Student: What is the target, and where does the binder sit on it?

Tutor: It is an archaeal protein containing a methyltransferase type 11 domain. The site comprises a helix, an adjacent strand and nearby loops. All structures and binding outcomes here are computed, not measured.

Student: The target sequence is: MPTTRVKRASGSNGKGKSKDSVRSLISSELSYLKKVQILLLGDSKIIAKLARYFYSNDSKARLTILSFGRKELLEAVDATSRFGGIRYAYSKDIYTGLPEGEFGLIVCHGTFDRIGNNKSISILKELYRILKPNGIVIIIGDSIDYLYKHYNKSNFSSCDMVEGKGLRYLKLVKVNDISLLPQ

The starting binder is: MPRFRFNDDGSLTLTTDRGTVLRLTPDGRLSMSIPDDAPSNFWFPTDPPGRLSRREMRRRLLRYAEALEQ

Predicted starting complex, target first:
């Protein structure tokens, strides 16, 4: 069996639950990273809130927003371009053309809900390719139960379902390649 | 040859021969229209926030259009 388990997030204080939970999640994942390349995918309103958070915190993070359709690209640019310093990537295909090992953090909000299950594993494989070793993918949305069951068909070997009041998400980690043993 | 138009609201519009249309406001908001046959797998950076002069809007629009049409 793959090493899958359910982790329970610490209890929230019960106020501003979904917004505070996403912000808290991202802050905890970034607390130890410097000069992190961050990839954002998903609903333009959520992407704009995340972009504002990173802009306001001077995290030295560099943001890329990936869109899989022309309409999605136009909406993302309209929602976020005033923050400045954001890279916009557009792909008609599952292969993104983004550099291998580029990103320390990838956040997907609703992306997998829109694309459907039949392409989900292929997208996970592409996210694995562009993710740094020890990099993290956070997936938020209704499709996470399917991904949790089937992630082992991708290259990911680490996947945790995290639950707390008001927030369920998957956390996938690109574990170091152990095939290269120390001499 | 790309064509610029200064708009009444202070924004600047660039239209390219390939049909890309970009509009940039002095506060840095970008809107765009790209042709259906535009290349895929491209990316471009926007620039730091701040109030933009017409010269700076022009410079940024040219760079964005170049990236979108490669």
């Amino acid at each position: 069996m793959p090493t899958t388990r359910v982790k329970r997030a610490s209890g929230s204080n019960g106020k501003g639950k979904s917004k505070d939970s996403v912000r808290s999640l991202i802050s905890s994942e970034l607390s130890y990273l410097k000069k992190v390349q961050i990839l954002l995918l998903g609903d333009s309103k959520i992407i704009a809130k995340l972009a504002r958070y990173f802009y306001s915190n001077d995290s030295k993070a560099r943001l890329t927003i990936l869109s899989f359709g022309r309409k999605e690209l136009l909406e993302a640019v309209d929602a976020t371009s005033r923050f400045g310093g954001i890279r916009y990537a557009y792909s008609k295909d599952i292969y993104t053309g983004l550099p291998e090992g580029e990103f320390g953090l990838i956040v997907c909000h609703g992306t997998f809900d829109r694309i459907g299950n039949n392409k989900s594993i292929s997208i996970l494989k592409e996210l694995y390719r562009i993710l740094k070793p020890n990099g993290i993918v956070i997936i938020i949305g209704d499709s996470i139960d399917y991904l949790y069951k089937h992630y082992n068909k991708s290259n990911f070997s680490s996947c945790d379902m995290v639950e707390g009041k008001g927030l369920r998400y998957l956390k996938l980690v690109k574990v170091n390649d152990i095939s290269l043993l120390p001499q | 040859m790309p064509r610029f138009r200064f708009n009444d609201d202070g924004s600047l519009t660039l239209t390219t021969d390939r049909g890309t249309v970009l509009r940039l406001t002095p506060d840095g908001r970008l809107s765009m229209s790209i042709p259906d046959d535009a290349p895929s797998n491209f990316w471009f950076p926007t620039d730091p926030p701040g109030r933009l002069s017409r010269r700076e809007m022009r410079r940024r629009l040219l760079r964005y259009a170049e990236a979108l049409e490669q």

How do they meet?

Tutor: Binder L30 and M32 lie against the target helix, around L73, L74 and V77. Binder residues 41 to 44 form a strand that pairs with the target's at Y88 and Y90, and the preceding binder loop reaches target R70 and K92. Each design is compared with the parent sequence, the best one so far.

Student: Which way does I34R+P48V shift affinity?

Tutor: Sharply downward in the prediction, with no reliable bound structure. Binder loop residue I34 rests against target R70, so arginine there may bring charge repulsion. P48 only grazes target G84 and G85, but replacing it could alter its loop's shape. Either change could be responsible.

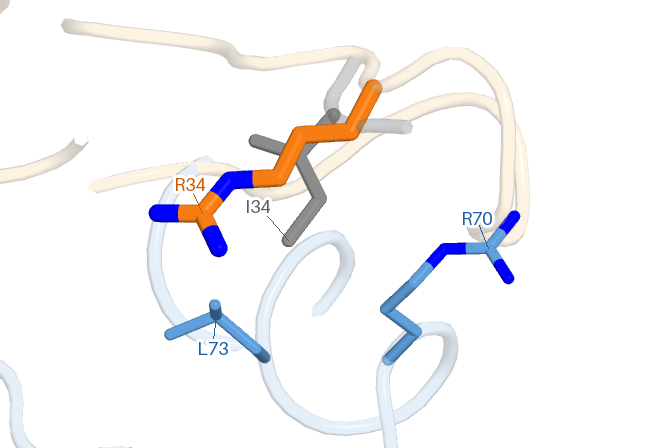
I34R laid onto the parent's pose near target R70 and L73, with the old side chain gray, the new one orange and target residues blue. Throughout, dashed lines are the polar contacts of just the one model drawn; a bond that most other predictions lack is treated as absent in the text.

Student: Is binding stronger or weaker with M32L+W43V?

Tutor: Much stronger, as modelled, and this becomes the parent sequence. Binder L32 keeps methionine's contacts with target L74 and V77 but loses L73. W43 reaches target R87, L98 and P99, whereas V43 sits on R87 and A89. Valine favors strands and may suit the pairing, though the two changes' contributions cannot be separated.

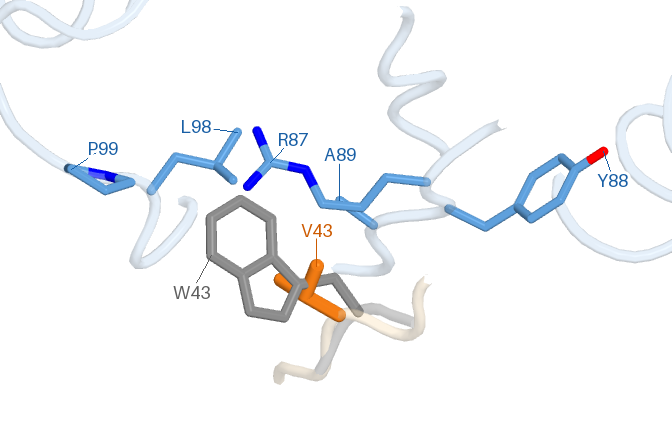
W43V beside target R87, Y88, A89, L98 and P99.

Student: Does F44D+P49M weaken the interaction?

Tutor: Yes, severely: the prediction finds no dependable way for the two to fit. Binder F44 lies against target Y88 and hydrogen-bonds to its backbone. Aspartate probably suits this hydrophobic spot poorly, but P49M also replaces a loop proline that touches target G84.

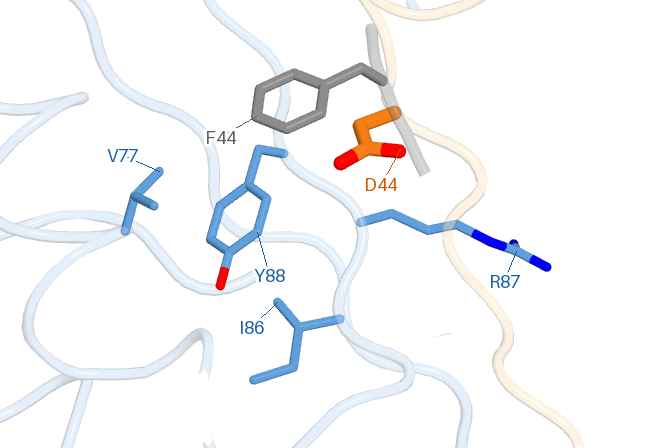
F44D near target V77, I86, R87 and Y88.

Student: Does L32V+F42W give the target a stronger partner?

Tutor: No, the predicted partner is about equivalent, so the parent stays. Binder V32 touches target L73 and V77 instead of L74 and V77. W42 preserves phenylalanine's contacts with target L73 and Y90, including the backbone pairing. Both positions stay hydrophobic, which may explain the tolerance.

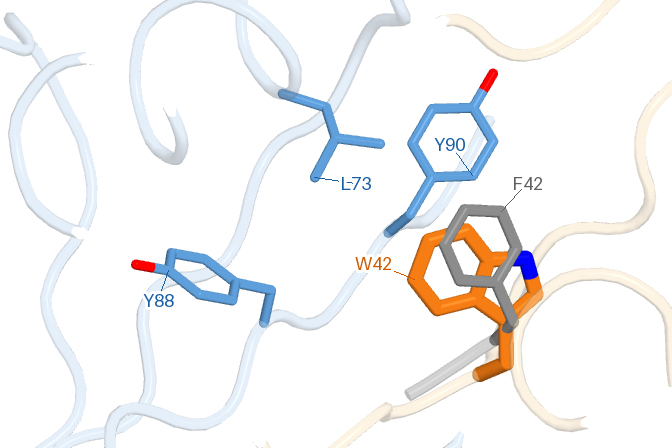
F42W with target L73, Y88 and Y90.

Student: Where does A38V+S40D move affinity?

Tutor: Predicted affinity drops. In the binder loop, V38 gains a backbone hydrogen bond to target R70, and D40 forms salt bridges with target R70 and K92. However, S40's backbone pairing with K92 disappears, as do the contact of binder I34 and the salt bridge of D36 with R70. The rearrangement seems to cost more than it adds.

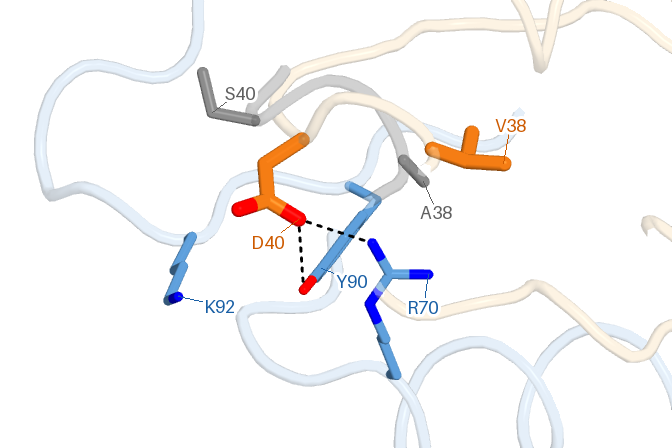
A38V+S40D near target R70, Y90 and K92.

Student: Stronger or weaker for F42W+P49E?

Tutor: Far weaker, by the prediction. Binder W42 again holds target L73 and Y90, while E49 merely brushes target R82, F83 and G84, giving up proline's snug contact with G84. That casts suspicion on P49E, although the earlier tryptophan came with a smaller V32 that may have made room for it.

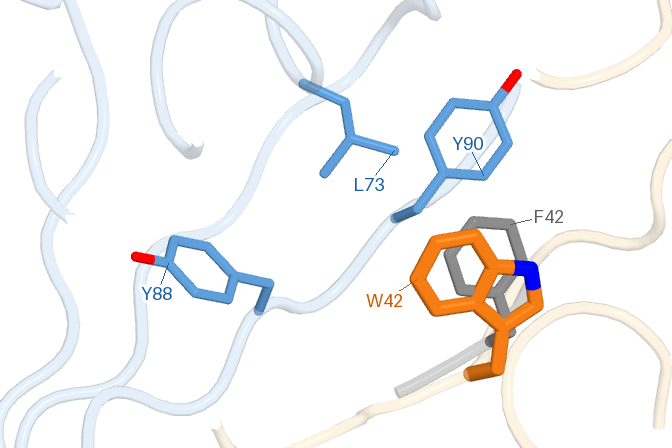
F42W beside target L73, Y88 and Y90.

Student: Does P45E loosen the interaction?

Tutor: No, it is predicted to tighten, and E45 is carried forward. Proline at the end of the binder strand hardly meets target I86 and R87. Glutamate lies along R87 and forms a salt bridge with target R62, while binder T46 gains backbone pairing with target G85. Both the charge and a more accommodating backbone could help.

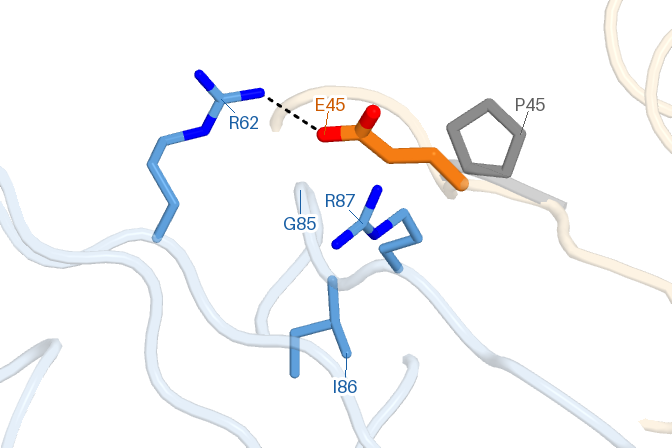
P45E with target R62, G85, I86 and R87.

Student: Does A67S make a stronger partner?

Tutor: No, computed binding is about the same, and the parent stays. Position 67 is in the binder's helix, where neither residue has a lasting contact with the target.

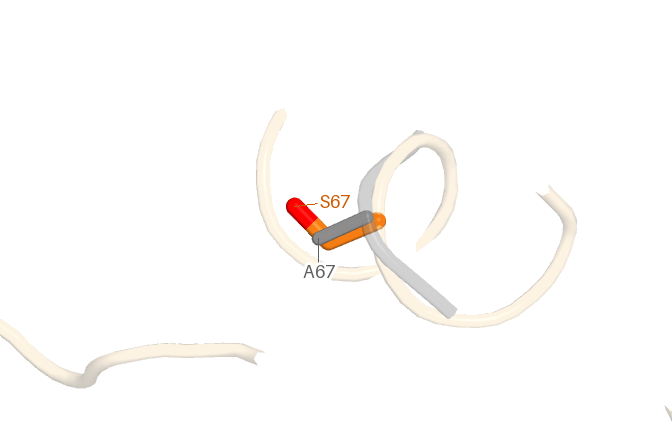
A67S, with no target residue close enough to draw.

Student: In which direction does S40Y take affinity?

Tutor: Steeply down, according to the prediction. Binder S40 pairs its backbone with target K92. Tyrosine loses that bond and only skims target Y90 and K92, suggesting that the ring is too bulky for the loop to sit close.

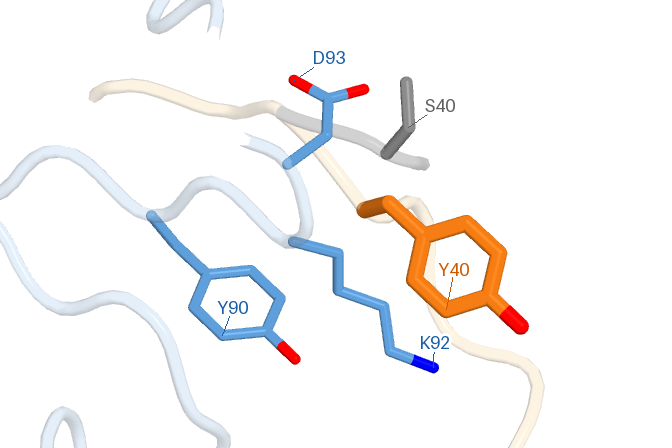
S40Y near target Y90, K92 and D93.

Student: Is L30K+N41T the stronger or the weaker binder?

Tutor: It is expected to be much weaker. Binder K30 reaches target S81, F83 and Y88 but abandons leucine's hydrophobic contact with V77. T41 keeps asparagine's contact with target S91 and loses T96. Both changes give something up, so neither can take the blame alone.

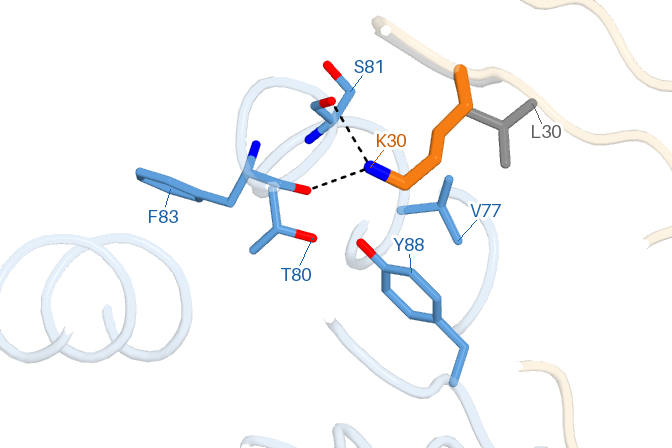
L30K among target V77, T80, S81, F83 and Y88.

Student: Does E45W weaken the interaction?

Tutor: Yes, greatly, in the model. Tryptophan still lies on target R87, but the salt bridge to target R62 is gone, and binder I34 loses contact with target Y90. Between two arginines, an acid appears more useful than a large ring.

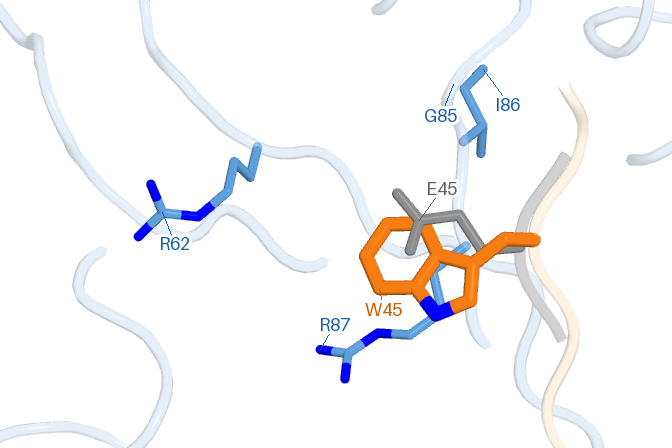
E45W with target R62, G85, I86 and R87.

Student: Does the target get a stronger partner from P39Q?

Tutor: No, an equivalent one is predicted, and P39 stays. Both side chains at this binder loop position have only marginal contact with target Y90 and K92, so little seems to be at stake.

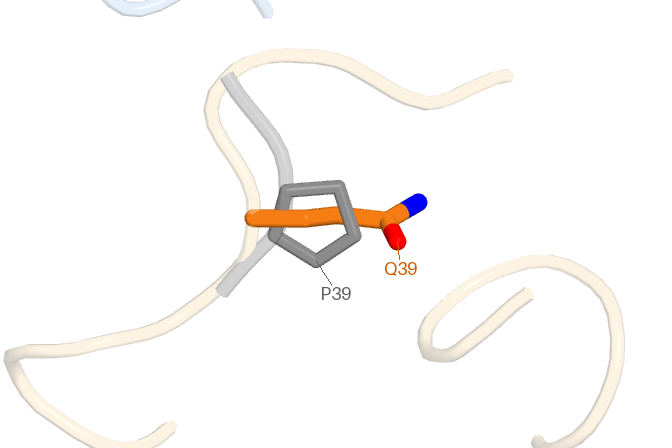
P39Q, with no target residue near enough to be shown.

Student: How does L30M+L32I shift affinity?

Tutor: It is likely unchanged in the prediction, so the parent stays. Binder M30 retains the contact with target V77 and the backbone hydrogen bond to S81. I32 covers target L73, L74 and V77, as L32 does in the parent. The helix seems to accept similarly sized hydrophobic side chains.

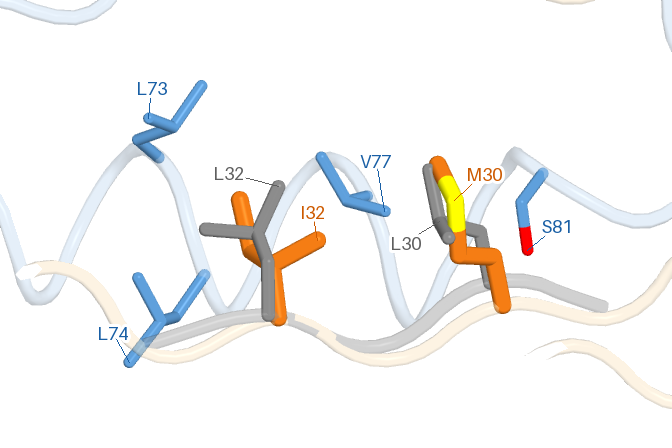
L30M+L32I against target L73, L74, V77 and S81.

Student: Stronger or weaker with F44V+D47Y?

Tutor: Modelled binding is far weaker. Binder V44 and Y47 keep their backbone pairing with target Y88 and G85, respectively, but valine no longer rests against Y88. Losing that aromatic contact is a plausible cause, though replacing D47 with a bulky, uncharged residue may also matter.

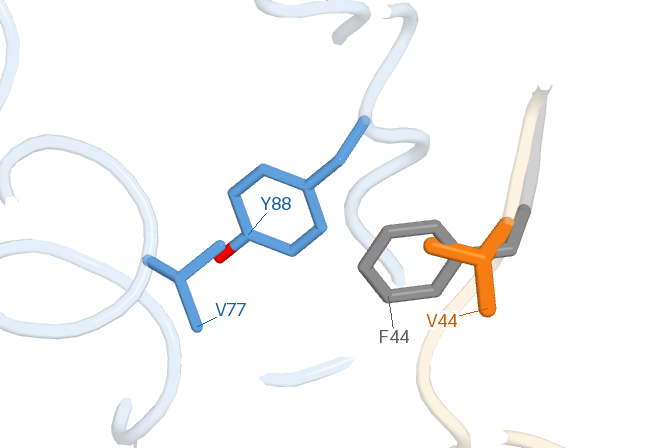
F44V beside target V77 and Y88.

Student: Does L30F+L32I weaken the interaction?

Tutor: Yes, a large loss is predicted. Binder I32 makes the same contacts as in the neutral L30M+L32I design, which points to F30. The ring keeps target V77 and the bond to S81, and also presses against S81. No lost contact explains the drop, though crowding might.

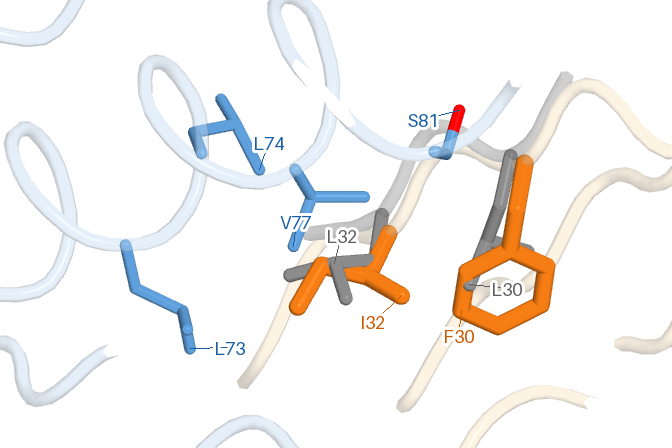
L30F+L32I against target L73, L74, V77 and S81.

Student: Is N41L+F44D a stronger partner?

Tutor: No, a much weaker one is predicted, without a trustworthy pose. The changes replace binder N41, which touches target S91 and T96, and F44, which lies on target Y88. Both designs containing F44D lack a reliable pose, making it the likelier cause, although it never appears alone.

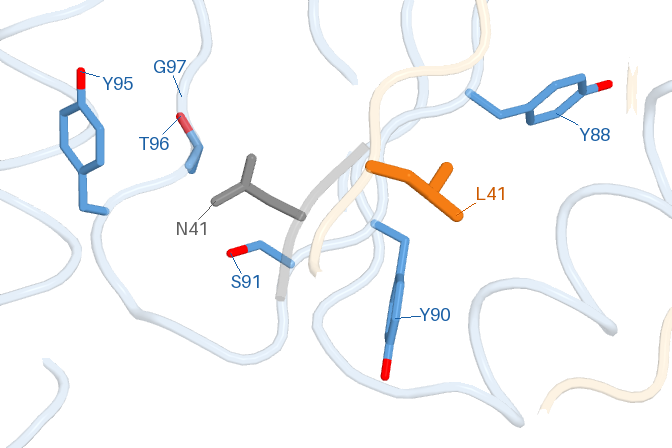
N41L near target Y88, Y90, S91, Y95, T96 and G97.

Student: Which way does affinity go with F42Y?

Tutor: Far down, as computed. Tyrosine keeps the contacts with target L73 and Y90, but binder L32 loses L73, I34 loses Y90, and D36 loses its backbone bond to target K92. The added hydroxyl may sit badly in this hydrophobic patch and displace its neighbors.

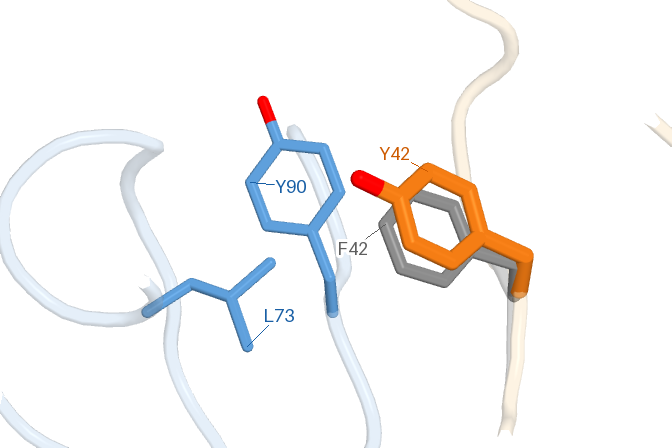
F42Y with target L73 and Y90.

Student: Is binding stronger or weaker with I34L+S40D?

Tutor: Stronger in the prediction, and both changes are kept. Binder L34 stays on target R70 but leaves Y90. D40 retains the backbone pairing with target K92, unlike in A38V+S40D, and also rests against it. The backbones of binder P35, D36 and A38 now bond to R70, while D36 loses its salt bridge there and its bond to K92. The loop may be better seated, but neither change can be credited alone.

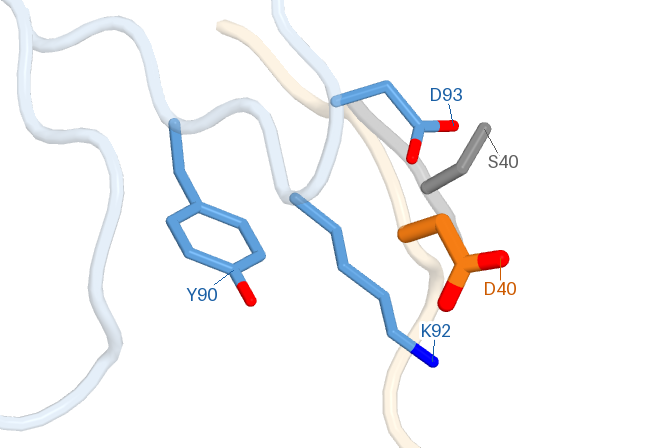
S40D beside target Y90, K92 and D93.

Student: Which design is best overall?

Tutor: The one combining M32L+I34L+S40D+W43V+P45E. It has a confidently modelled interface and is predicted to bind far better than the start.

Its sequence is: MPRFRFNDDGSLTLTTDRGTVLRLTPDGRLSLSLPDDAPDNFVFETDPPGRLSRREMRRRLLRYAEALEQ

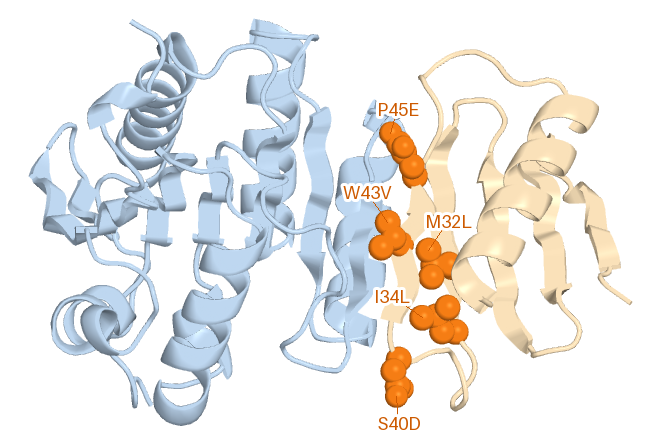
The final complex, with the target pale blue, the binder pale orange and side chains that differ from the start as orange spheres.

Student: What does this target want from a binder?

Tutor: The predictions favor a binder strand paired with target Y88 and Y90, with backbone bonds continuing to G85 and K92 at either end. Along it, they favor phenylalanine at binder positions 42 and 44, with compact V43 between them and N41 beside target S91. Glutamate suits position 45, near target R62 and R87, although its salt bridge is absent from the final model.

Against the target helix, they favor medium-sized hydrophobic side chains at binder positions 30 and 32, such as leucine. The binder loop does best with leucine at 34 against target R70 and aspartate at 40, with its backbone paired to K92. Positions 39 and 67 tolerate the changes tried.

The predictions argue against phenylalanine at 30, tyrosine at 40 or 42, and tryptophan at 45. With less certainty, because these changes come in pairs, they also discourage positive charge at 30 or 34 and replacing F44 or P49.